Designing a minibinder for a CheW-like protein

The target is a CheW-like domain-containing protein from unclassified Zetaproteobacteria.

Target sequence: MPVDKLHAIQTAKDALLLKGPEYDEYMRVVLNGQTFLIAVKDVLSVLRPVPLTHVPMAPDHLMGVANIRGQVFCLIDPGKILRIPAKRKEATAASRYLLLRHPRVHLGVWAEEVLDLHRVESDVVIEDEGLPFEQGKLATRHGMLPVLRVSALFD

Starting binder: MSEEENPEKTIKLLDKYWPPPKNEEEFEKEIEAFKKEKKNFKSEYIRKLLSEFYDRRRKRFKKR

Backbone model:
């Protein structure tokens, strides 16, 4: 085997390793009547609603707290916090709790519905226009959808 | 190793999403409501966490 072809083979193998499974996954969710994408890496788990301990006299967006697998999570209604302008509906059988992955806090958000997953190649650039509640948009088979600015829930 | 024995993470969120009330009269209503509902809490960890939340709230709310 010529040395030039051996180098080409090795270079192609190195390039393939760099191109491995570099996909980002997004979850398509309905938050207070508005559809968002949320990065799967920001979601710890998706649960059917569990009983919450109501904190007496707490504001409406603070739904309560729950002990989930030994951790006490604070559950919020994200619509009021994110100022989503939409008609609000009462919880249904489709409602879910999204437990968020965060190094310092235990936060979950109420979602009206979790629809499906959306994969994009990691080299796709999401232009962040600095909006308070979205990091930008991604094209999907359901149209252009906003990517939730998860940091807005922690600030 | 469980970090749920350290309630700090959840208390910070409660403080964020529920700022203290404007005046002492409203704070006393919060305390009274908590005391009435406390016996109905099924989780010992949650009862302890909320008790600590209100204790910290009292200290920061009341003036010297």

All structures and binding effects here are computed rather than measured, and may be mistaken.

What does W18Y/Y45P do to the starting binder? Its loop residue Trp18 lies against the target's Val55, Met57, Ala58, Pro59 and Leu62, while Tyr45 in helix 3 grazes the target's Asn67. The pair ranks far higher and becomes the working design. Tyr18 keeps those neighbors and adds backbone hydrogen bonds, while Pro45 stays peripheral. The smaller ring may fit better, but either replacement could be responsible.

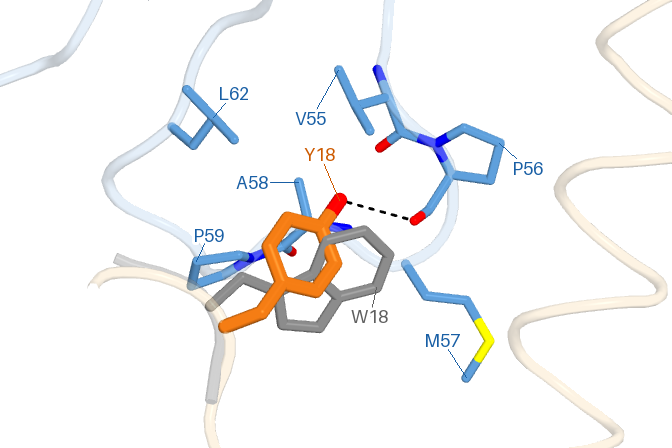
W18Y beside target Val55 to Pro59 and Leu62, with the old side chain gray, the new one orange and target residues blue. Only one of the repeated predictions is pictured each time, with dashes for its possible hydrogen bonds; some don't hold up in repeat predictions, and the text doesn't count them.

How does K9S/F34I compare? Lys9 in helix 1 spans the target's Pro103 to His106, hydrogen-bonding to Pro103's backbone; Phe34 in helix 2 skims target Pro56. The calculation strongly disfavors the pair. Ile34 remains marginal, and Ser9 reaches only Arg104, so lost reach is a plausible cause.

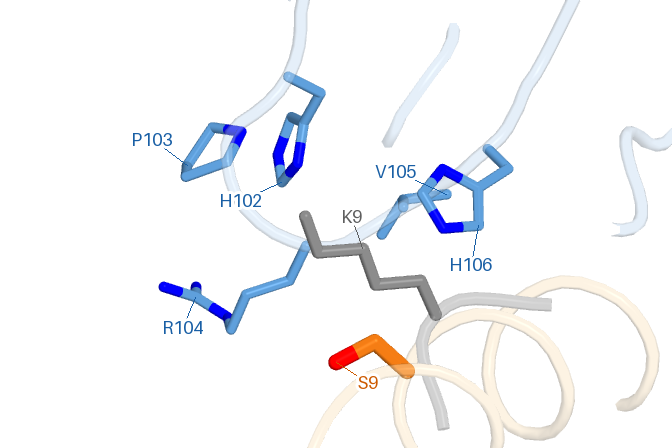
K9S beside target His102 to His106.

And K9M/F34Y, at those same positions? This ranks higher and becomes the working design. Met9 gives up the hydrogen bond but meets the target's Arg104 and Val105, while Tyr34 settles against target Pro56. Nonpolar contact at either site could explain the gain.

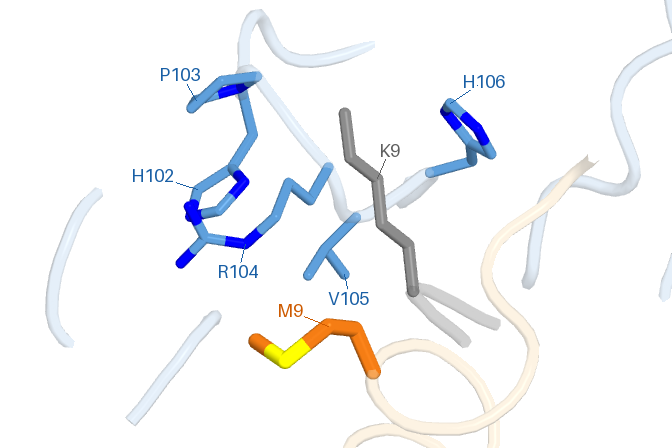
K9M beside target His102 to His106.

Does K12R matter, where Lys12 in helix 1 has no lasting target contact? The rank is essentially unchanged, and lysine stays. Arginine finds no partner either.

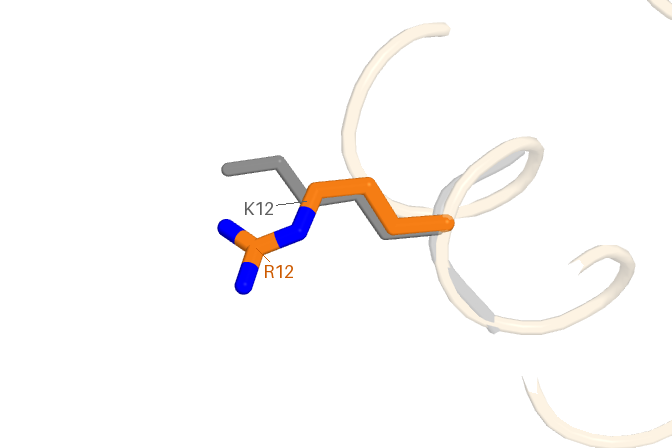
K12R, with no target residue near enough to show.

What about S43A/L50E? Loop residue Ser43 hydrogen-bonds to the target's Asn67, and Leu50 in helix 3 rests on target Val55. The pair ranks far lower. No reliable bound arrangement emerges, so new contacts cannot be described. Losing the hydroxyl, putting a charge beside valine, or both may be to blame.

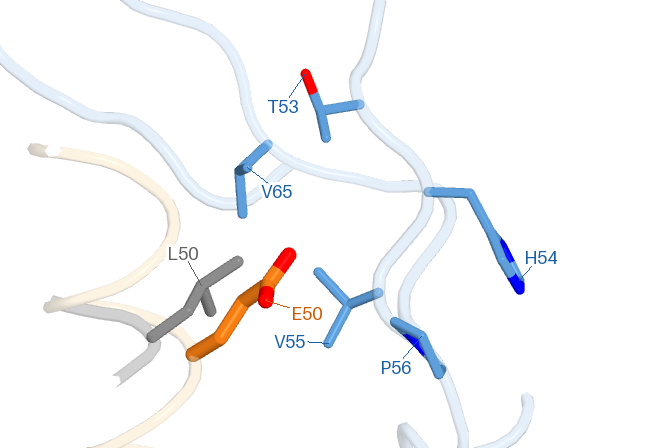
L50E beside target Thr53 to Pro56 and Val65.

What happens with E37D? Glu37 in helix 2 hydrogen-bonds to the target's His54 and leans on Pro56. The calculation disfavors this replacement. Aspartate keeps the charge and the proline contact but loses the bond, probably because it is one carbon shorter.

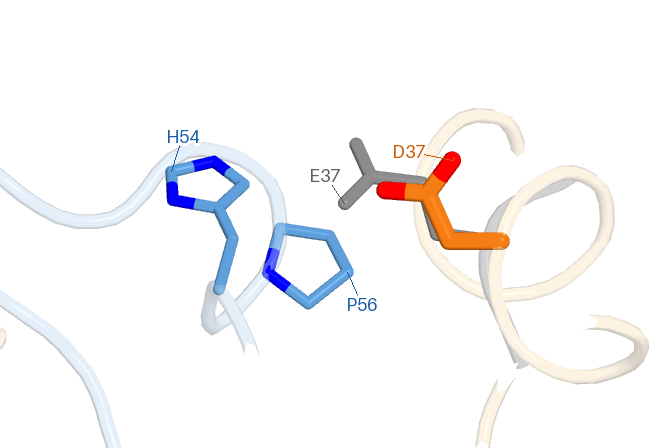
E37D beside target His54 and Pro56.

How does Y18F fare? In the working design, Tyr18 covers the target's Val55 loop and hydrogen-bonds to Pro56's backbone. The variant ranks about level, so tyrosine remains. Phenylalanine covers the same residues without the bond, suggesting that the ring matters more than the hydroxyl.

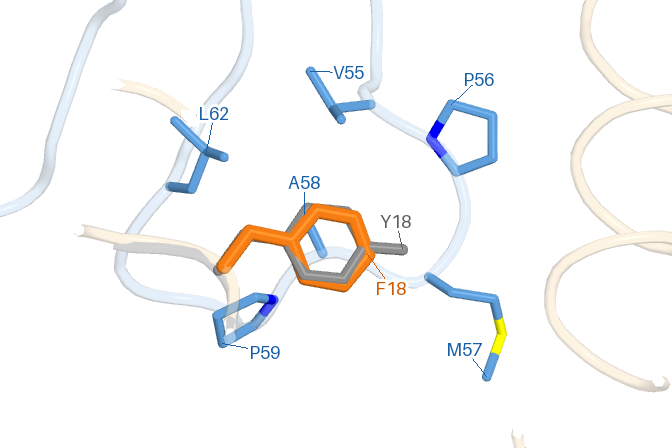
Y18F beside target Val55 to Pro59 and Leu62.

Where does M9S/Y17I land? Met9 touches the target's Arg104 and Val105. Tyr17 in helix 1 contacts target His61, Ile76 and Ile81, hydrogen-bonding through its backbone to His61 and also to Leu153's backbone. The pair ranks lower. Ser9 loses Val105, and Ile17 touches only His61 and Leu62, without those bonds. Both side chains may be too short.

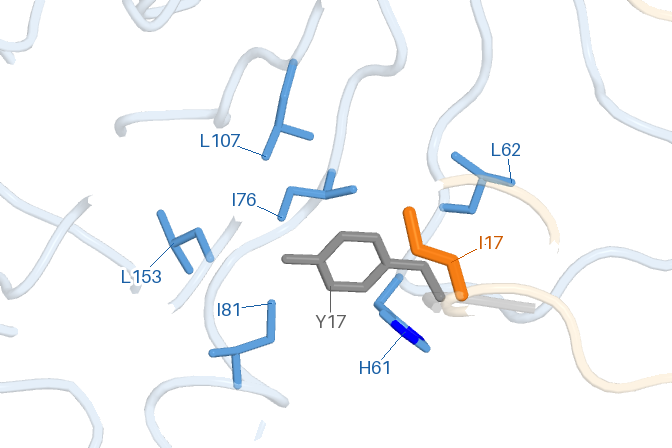
Y17I beside target His61, Leu62, Ile76, Ile81, Leu107 and Leu153.

What of M9D/E37V, which changes the methionine beside target Arg104 and the glutamate bonded to target His54? It is disfavored by the calculation. Asp9 forms a salt bridge with Arg104, but Val37 keeps only the Pro56 contact. Losing the His54 bond could account for this, as with E37D; the salt bridge's own effect is unknown.

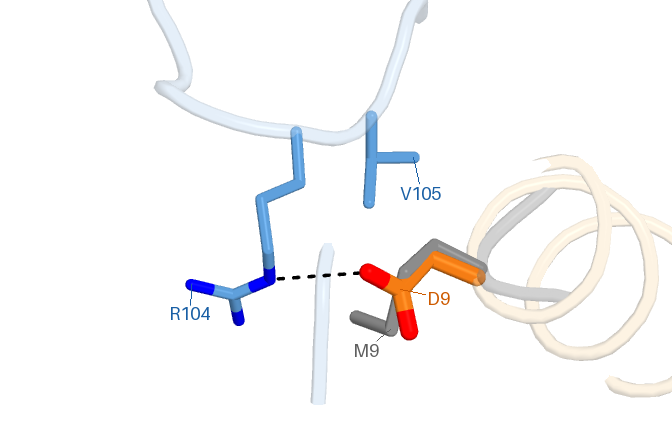
M9D beside target Arg104 and Val105.

Now consider Y17L/L50I: what follows from changing the tyrosine reaching target Ile81 and Leu153, and the leucine on target Val55? The design ranks much lower. Leu17 keeps its backbone bond to His61 and touches Leu62 and Ile76, but misses Ile81 and Leu153. Ile50 only brushes Val55 and Val65. Staying hydrophobic seems insufficient without the shape, though the two effects cannot be separated.

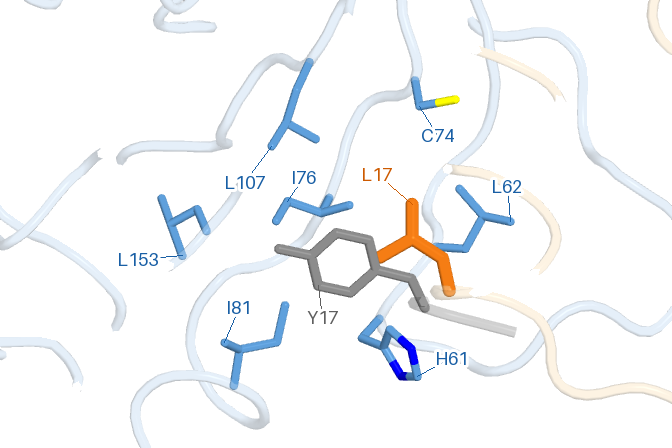
Y17L beside target His61, Leu62, Cys74, Ile76, Ile81, Leu107 and Leu153.

What does P7I do, given that Pro7 in helix 1 makes no steady target contact? The calculation favors it, and it joins the working design. Ile7 makes none either, but the binder's Met1 now meets target Gln71 and His106, and its Asn6 hydrogen-bonds to the backbone of target Val72, while some contacts elsewhere fade. Removing proline may let the helix's start settle differently.

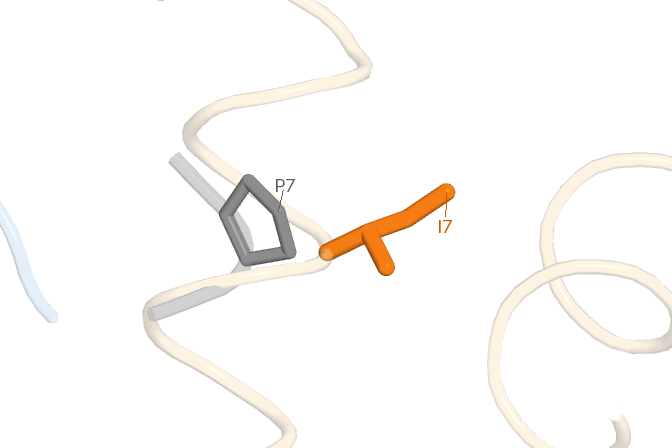
P7I, with no target residue near enough to show.

Will Y54F shift the rank? Tyr54 in helix 3 lies against the target's Val55 and Pro56 and hydrogen-bonds to Pro56's backbone. The ranking hardly moves, and tyrosine is kept. Phenylalanine preserves the packing, so this hydroxyl also looks dispensable.

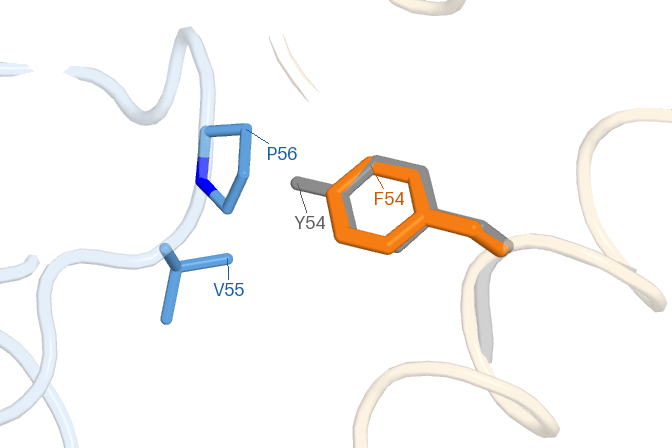
Y54F beside target Val55 and Pro56.

How about K29M/F53W? Lys29 in helix 2 just reaches the target's Met57, and Phe53 in helix 3 grazes target Val55. The combination ranks lower. Both new side chains engage those partners more fully, yet the binder loses Glu37's bond to His54, Leu50's contact with Val55 and Pro19's with target Pro59. Added bulk may displace useful neighbors.

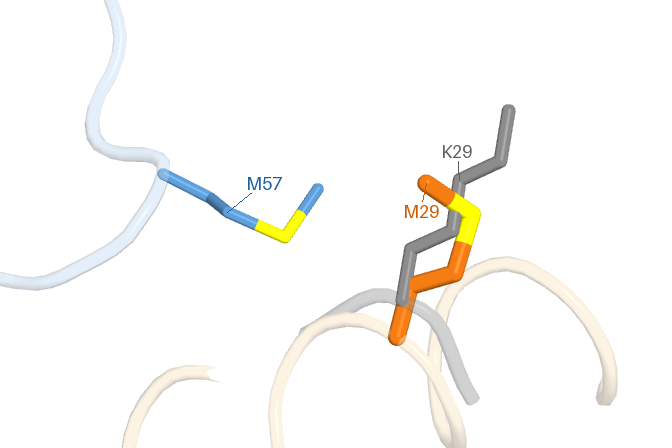
K29M beside target Met57.

What comes of I46L? Ile46 in helix 3 sits among the target's Thr53, Val65, Ala66 and Val72. The calculation has no clear preference, so isoleucine stays. Leucine loses Thr53 but keeps the rest, suggesting some tolerance of shape here.

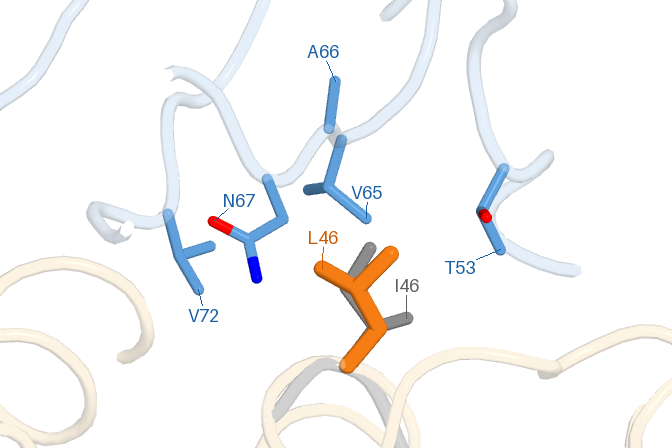
I46L beside target Thr53, Val65 to Asn67, and Val72.

And K16R? Lys16 in helix 1 lies along the target's Phe154 and Asp155, hydrogen-bonding to Asp155's backbone. It ranks about the same and is not adopted. Arginine keeps the packing and bonds to the backbone of target Ala152 and Leu153 instead, apparently an even trade.

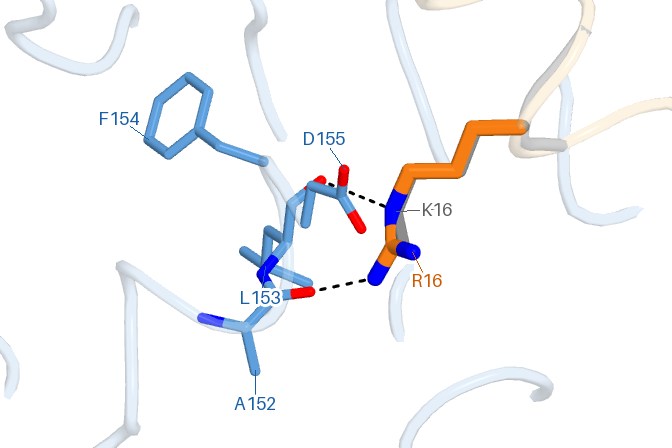
K16R beside target Ala152 to Asp155.

What about K16R/S43D, changing that lysine along with the serine bonded to target Asn67? Again the rank holds steady, and the working design stands. Arg16 bonds to the backbone of target Ala152, Leu153 and Asp155, while Asp43 touches Asn67 and retains the bond. Both seem to do their predecessors' jobs.

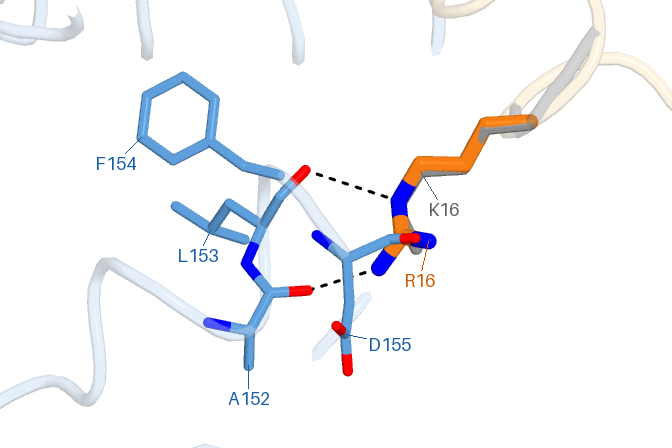
K16R beside target Ala152 to Asp155, in the design also carrying S43D.

The best design overall carries P7I/K9M/W18Y/F34Y/Y45P. It ranks far higher than the start, with a confidently predicted interface.

Final binder: MSEEENIEMTIKLLDKYYPPPKNEEEFEKEIEAYKKEKKNFKSEPIRKLLSEFYDRRRKRFKKR

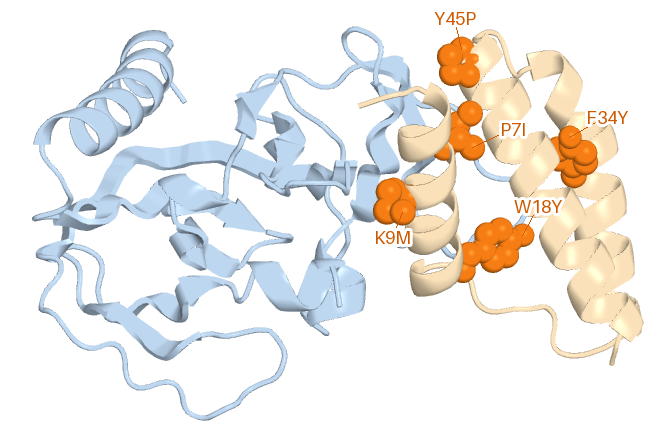
The final complex, with the target pale blue, the binder pale orange and side chains that differ from the start as orange spheres.

So what does this target want? The predictions favor aromatic rings at binder positions 18 and 54, against the target's Val55 to Pro59 loop, with hydroxyls optional. They favor tyrosine at 17, reaching target Ile81 and Leu153, and glutamate at 37, long enough to bond to target His54. Leucine suits position 50, and isoleucine or leucine suits 46. Lysine or arginine serves at 16, and serine or aspartate appears to serve at 43. Isoleucine is preferred to proline at 7, while Met9, Tyr34 and Pro45 are supported only as parts of pairs.

The predictions argue against shortening Glu37. From paired replacements, they also caution against short side chains at 9, aliphatic ones at 17, charge or early branching at 50, alanine at 43, and the Met29/Trp53 combination. An added contact is no sure sign of better predicted binding, especially when an existing one is lost.